# Side-chain requirements of a minibinder against a bacterial purine nucleoside phosphorylase

A surface that mixes nonpolar and charged groups poses a particular problem: a binder must cover the former without stripping the latter of water and leaving them unpaired. The site considered here, on a bacterial purine nucleoside phosphorylase, is such a surface. Its helices display hydrophobic side chains among lysines and carboxylates, while an adjoining loop exposes part of its backbone.

Target sequence: MKKKLLISSCLIGENVKYNGKNNLIDLTQLREKYELIPFCPEVAGGLPTPRPPSEIISTTPLKLINCQGEDVTDNFIKGAKKTVDLVKKEGIKKALLKANSPSCSSTFVYDGTFSGKLIKGKGVTTLFLEEIGVEVFDENSKFWL

The starting design is a 63-residue minibinder that faces this site with two helices.

Starting sequence: KISKKEKEELLEINREIAKRILRILLKLLEKAKDEEEHEKIFKLILENNEKISKIQEIIEKLQ

Structure prediction before any mutation:
């Protein structure tokens, strides 16, 4: 019996990136070890595809702005909450989420200046998942190999 | 009058309170019995975030 793994939808080839593209990776060994449960917290939180890219301004309090200056904080919180609901419903304890995402990153996030500069930090969804004991990895970890 | 150091201490306390309240609300969400309770707790998450932001603004304006 395979354990369930939450995975960012773009990593399985769904076109849900802000620009309408995907981030498909090689899924062969992941599918051997896990039942993959795809999810995109930004879309679940009500953001369209395509959409203006967003960056985290602050995590305490949570504040996110897109590149057009619109406050999208409530969308990210809603998506993170729905992700928590899903992992509880499905008994998921581990997640593979997209690196550098303001929702999903477990390592680095953009610094809120829209200048391409990365800083250490976690996305909104990762913050929520870690609070309830879900381990979050990104695709660079290669934890499944 | 409030010192710069005291202001920074209040900001750190506000951040720590924010983190602890969020932890509580997520645990309550885990134990919610139905959709009505889920929605109520979700609204508290949003309201807590807004309150913490307002408290931060007040602290930052202290002279």
């Amino acid at each position: 019996m395979k354990k369930k793994l939450l995975i960012s939808s773009c990593l399985i080839g769904e076109n849900v990136k802000y620009n309408g593209k995907n981030n498909l990776i090689d899924l062969t060994q992941l599918r051997e070890k896990y039942e993959l449960i795809p999810f995109c917290p930004e879309v679940a939180g009500g953001l369209p595809t395509p959409r203006p890219p967003s960056e985290i301004i602050s995590t305490t309090p949570l504040k996110l702005i897109n590149c057009q200056g619109e406050d999208v904080t409530d969308n990210f919180i809603k998506g993170a909450k729905k992700t928590v609901d899903l992992v509880k419903k499905e008994g998921i304890k581990k997640a593979l989420l997209k690196a550098n995402s303001p929702s999903c990153s477990s390592t680095f996030v953009y610094d809120g200046t829209f200048s391409g500069k990365l800083i250490k930090g976690k996305g909104v969804t990762t913050l929520f998942l870690e609070e309830i004991g879900v381990e979050v990895f990104d695709e660079n970890s290669k934890f499944w190999l | 009058k409030i010192s710069k150091k005291e202001k920074e201490e209040l900001l750190e306390i506000n951040r720590e309170i924010a983190k602890r309240i969020l932890r509580i609300l997520l645990k309550l969400l885990e134990k919610a019995k139905d959709e009505e309770e889920h929605e109520k707790i979700f609204k508290l998450i949003l309201e807590n975030n807004e309150k913490i932001s307002k408290i931060q603004e007040i602290i930052e304006k202290l002279q």

Every residue named below with a number of 60 or more belongs to the target, and the rest belong to the binder. The binder's first helix runs from target T60 past F128 and E131 to K88, and its second returns along K81, K78, I77 and D74 to the loop residues P61 and L62.

All structures and binding outcomes here are computed predictions, not measurements. Each candidate is made from the best design so far, called the template, and is compared with it.

## The target loop and its surroundings

The first candidate carries K19I, in the first helix, where the lysine only grazes target T60. It ranks lower than the template and is set aside. The isoleucine rests against T60, and binder I45 and N49 gain contacts with F128 and P61, respectively. These added contacts do not explain the decline.

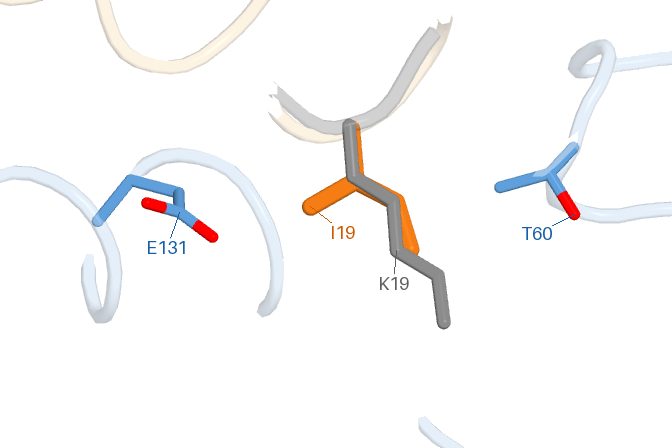
K19I beside target T60 and E131, with the old side chain in gray, the new one in orange and target residues in blue. Each close-up shows one of several predicted models, with close polar atoms joined by dashes; some don't hold up in repeat predictions, and the text doesn't count them.

N49L alters a second-helix asparagine that hydrogen-bonds to the backbone of target L62 and lies against L62 and I77. The candidate is a far poorer predicted binder, with no reliable placement on the target. Leucine is similar in size but has no amide, so the loss of the hydrogen bond is a likely cause.

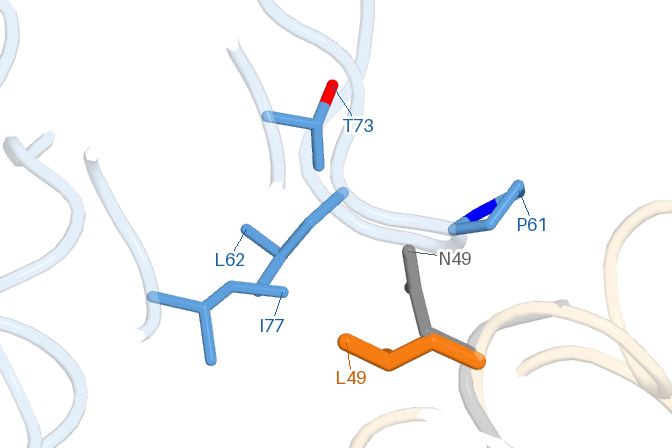
N49L overlaid on the template's pose, with target P61, L62, T73 and I77.

The next candidate combines N49M, at the same asparagine, with Q56D, farther along the helix, where glutamine lightly brushes T60 and P61. It scores far below the template, and its bound position is uncertain. Methionine cannot reproduce the amide's bond to L62, although the new aspartate may share responsibility.

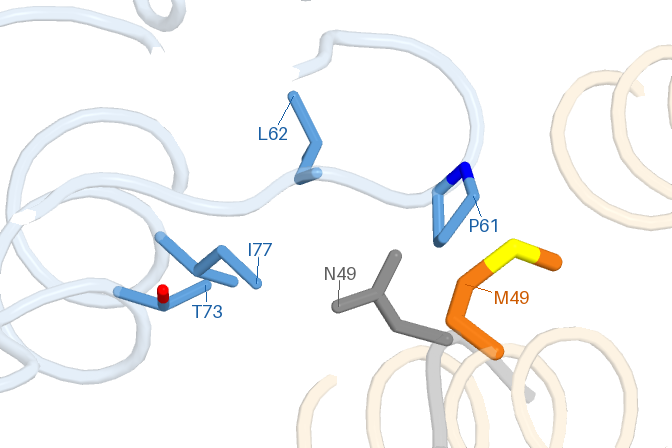
N49M superimposed on the template's pose, near target P61, L62, T73 and I77.

I45L is then paired with N49L; the original I45, a turn away from the asparagine, makes marginal contact with I77 and F128. Together the mutations are predicted to diminish binding greatly, and no dependable complex emerges. Since N49L alone behaves likewise, the result shows only that I45L does not compensate for it.

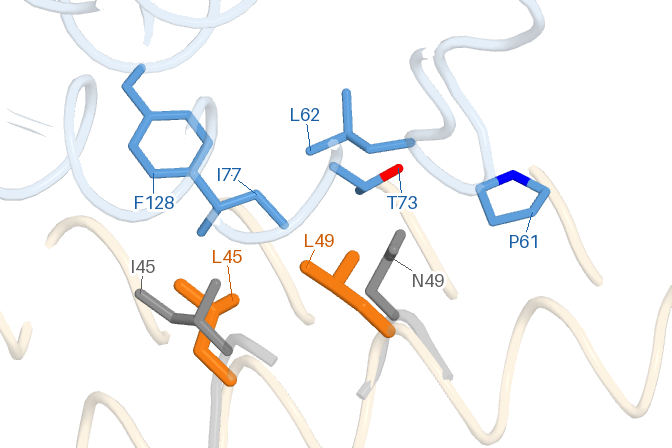
I45L and N49L overlaid on the template's pose, with target P61, L62, T73, I77 and F128.

## The helical face at D74 and I77

L46F replaces a second-helix leucine that sits against target D74 and I77. This candidate ranks far lower. The prediction settles on no clear binding mode, possibly because a rigid phenyl ring does not fit the space that leucine occupies between the helices.

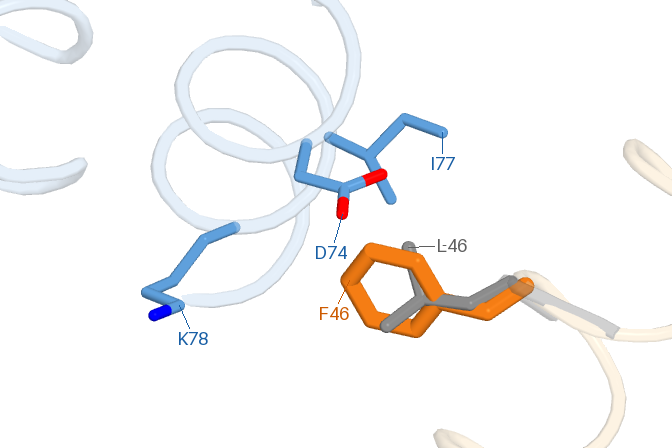
L46F with target D74, I77 and K78.

L46E puts a carboxylate at the same contact with D74 and I77. By the score it is inferior to the template. The glutamate loses D74 and retains only a faint contact with I77, suggesting repulsion between the two acids and poorer nonpolar packing. Elsewhere, binder A18 reaches T60, E30 leaves K88, and L29 shifts from K81 to V84 while gaining a backbone hydrogen bond to K88. The starting design remains the template.

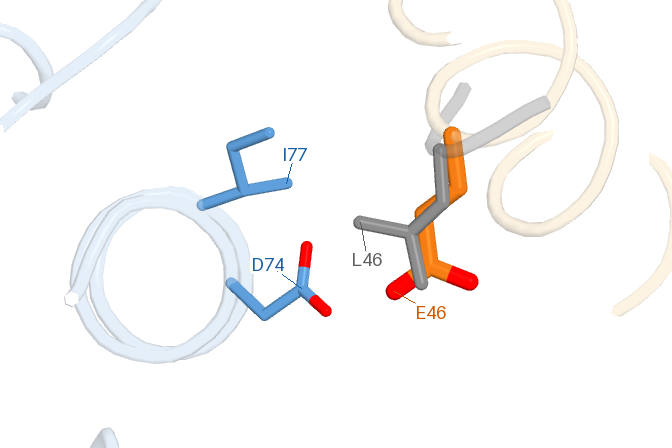
L46E with target D74 and I77.

## The two ends of the interface

Near the end of the first helix, E30W replaces a glutamate that leans on target K88. The mutation is predicted to boost binding, and the candidate becomes the template. Tryptophan covers V84 and I132 as well as K88, and the backbones of binder W30 and A32 both hydrogen-bond to K88. The broad indole probably buries a nonpolar patch that glutamate leaves open.

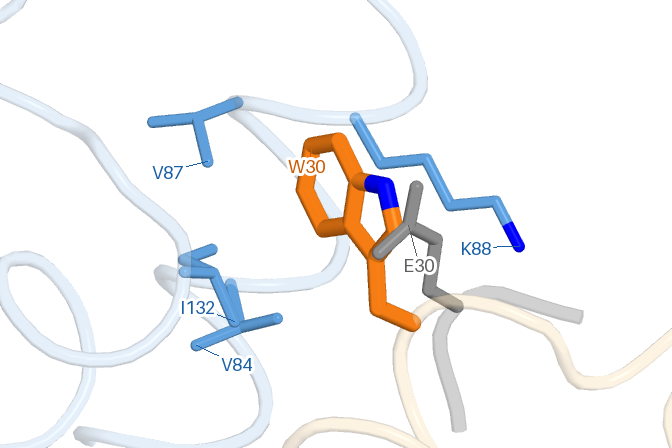
E30W among target V84, V87, K88 and I132.

D34S lies in the loop joining the binder's helices, where the aspartate has no persistent contact with the target. The candidate scores about level with the template and is not adopted. Serine makes no lasting contact either, consistent with a position that faces solvent.

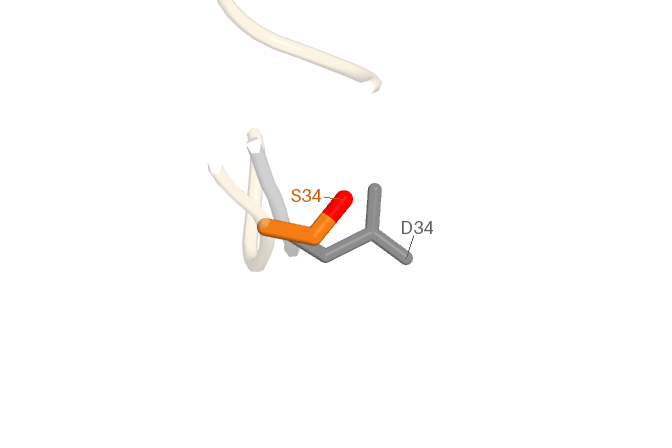
D34S, with no target residue near enough to be drawn.

At the opposite end of the interface, R15T shortens a first-helix arginine that lies against target T60. The result is a much poorer predicted binder. Threonine still meets T60, and binder N49 gains a contact with P61, so the contacts offer no clear explanation. Arginine's reach or charge may matter, as may the lower helix propensity of threonine.

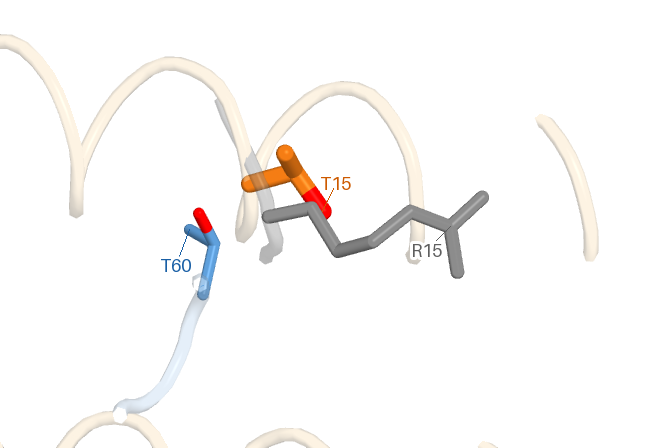
R15T beside target T60.

## The second helix along D74 to K81

F42R exchanges a ring resting on target I77, K78 and K81 for a flexible, positively charged side chain. It scores far below the template, and the binder cannot be placed with confidence. Repulsion from the two lysines, together with the loss of aromatic packing, is a plausible reason.

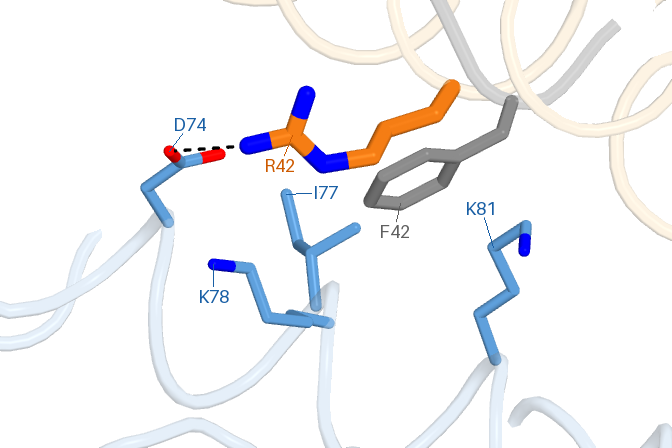
F42R with target D74, I77, K78 and K81.

F42Y adds a hydroxyl to that same ring over I77, K78 and K81. This candidate ranks higher, so Y42 joins W30 in the template. Tyrosine keeps the contacts with K78 and K81 but no longer packs against I77. Its ring may suit the lysines' hydrocarbon stems and its hydroxyl their polar surroundings, although no new hydrogen bond appears to account for the gain.

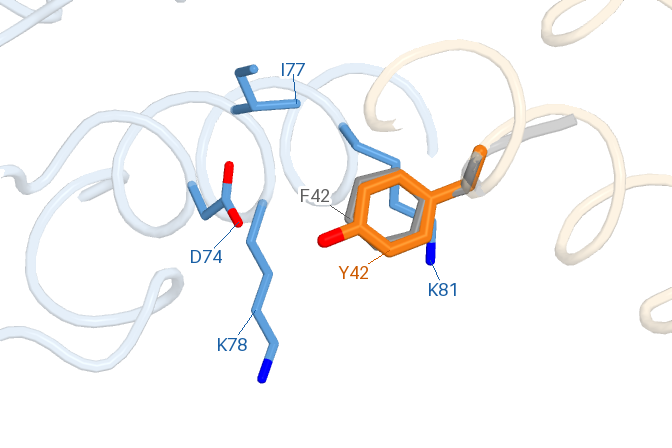
F42Y with target D74, I77, K78 and K81.

One turn along, L46S substitutes a small polar residue for the leucine that covers D74 and I77. Predicted binding is sharply diminished, with no well-defined complex. Serine probably leaves I77 uncovered. Taken with phenylalanine and glutamate, it suggests that both size and nonpolar character matter here; glutamate, which has similar bulk to leucine, costs the least.

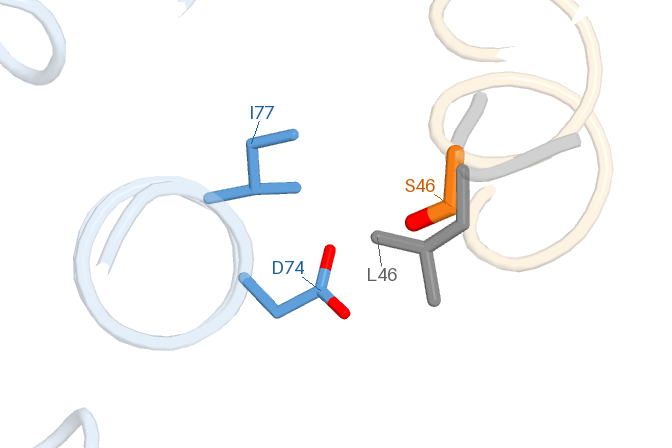
L46S beside target D74 and I77.

## The L62 backbone and the K81 to K88 edge

A32L and N49R are introduced together. The alanine, in the binder's loop, bonds through its backbone to target K88, while the asparagine touches L62 and bonds to its backbone. The pair is far inferior by the score and yields no trustworthy pose. Arginine is probably too long to reproduce the asparagine's geometry, but the effect of A32L cannot be separated out.

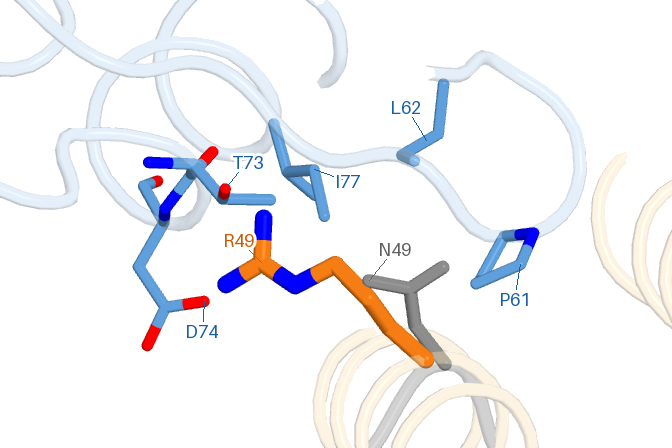
N49R overlaid on the template's pose, with target P61, L62, T73, D74 and I77.

N49S places a short hydroxyl-bearing side chain where the amide bonds to L62. The candidate ranks far below the template, and its position on the target is unresolved. Serine can form hydrogen bonds, but it may be too short to reach this backbone.

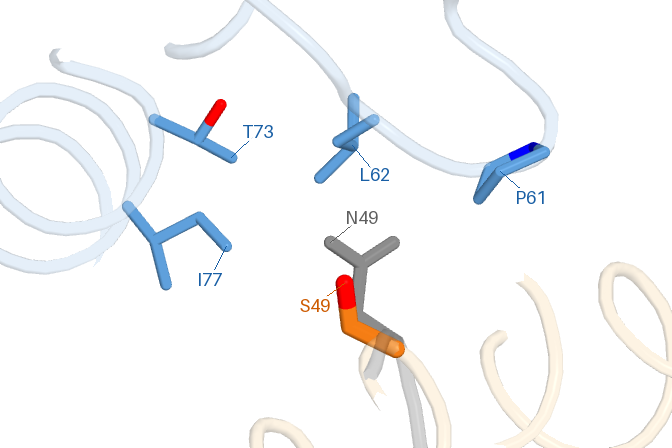
N49S superimposed on the template's pose, near target P61, L62, T73 and I77.

Another candidate combines L29Y with D34S. In the current template, L29 of the first helix only skims K81, V84 and K88, and D34 has no stable partner on the target. The combination is a better predicted binder, and both mutations are carried forward. Tyrosine lies against K81, V84 and D85, hydrogen-bonds to D85, and bonds through its backbone to K88. Binder H38 switches its hydrogen bond from D85 to K88, while S34 remains without a steady contact. Because D34S alone is neutral on an earlier template, the gain most likely comes from tyrosine, which offers both a packing surface and a donor for the carboxylate.

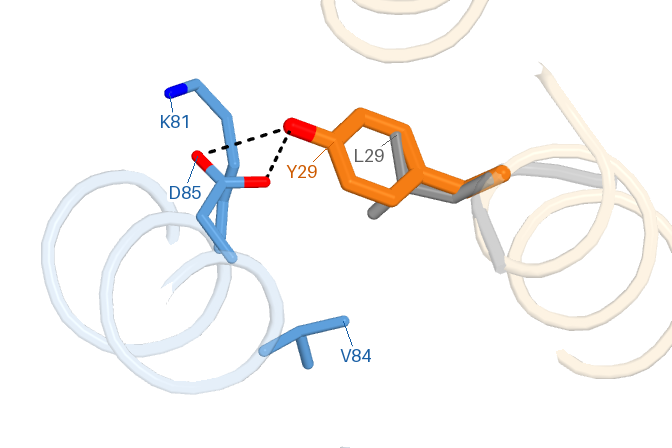
L29Y with target K81, V84 and D85.

N49H replaces the amide bonded to the L62 backbone with an imidazole. It scores far below the template and is not kept. No convincing bound arrangement is found. Histidine can donate a hydrogen bond, but its bulkier ring presumably presents the donor at an unsuitable distance or angle.

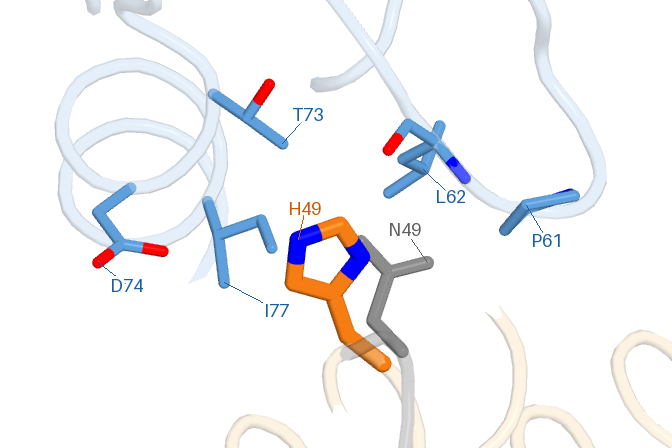
N49H with target P61, L62, T73, D74 and I77.

## The interface as a whole

The best design of the series carries L29Y, W30 from E30W, D34S and F42Y. It ranks far higher than the starting design, and its interface is predicted with confidence.

Final sequence: KISKKEKEELLEINREIAKRILRILLKLYWKAKSEEEHEKIYKLILENNEKISKIQEIIEKLQ

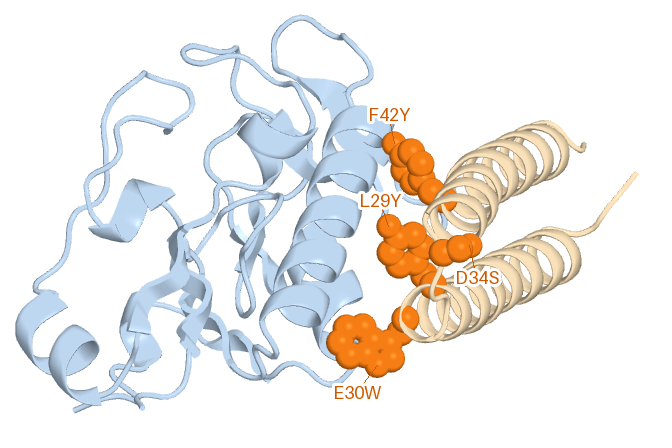
The whole final complex, with the target in pale blue, the binder in pale orange and side chains that differ from the start as orange spheres.

On the binder's second helix, the predictions favor asparagine at 49 to bond to the target's L62 backbone, leucine at 46 against D74 and I77, and an aromatic residue at 42, preferably tyrosine, across K78 and K81. On the first helix they favor tyrosine at 29 to reach D85, tryptophan at 30 over V84, K88 and I132, and arginine rather than threonine at 15 beside T60. Binder L22 and L26 cover F128, R23 and K27 form salt bridges with E131, and I52 meets P61, though none of these positions is varied. Loop position 34 accepts aspartate or serine.

The predictions disfavor every tested replacement of N49, whether polar or not. They also count against an aromatic, acidic or very small residue at 46, arginine facing the lysines at 42, and isoleucine at 19. Overall, they favor a binder that preserves the close fit at L62 and I77 and lays aromatic side chains bearing polar groups along the target's lysine-rich helix.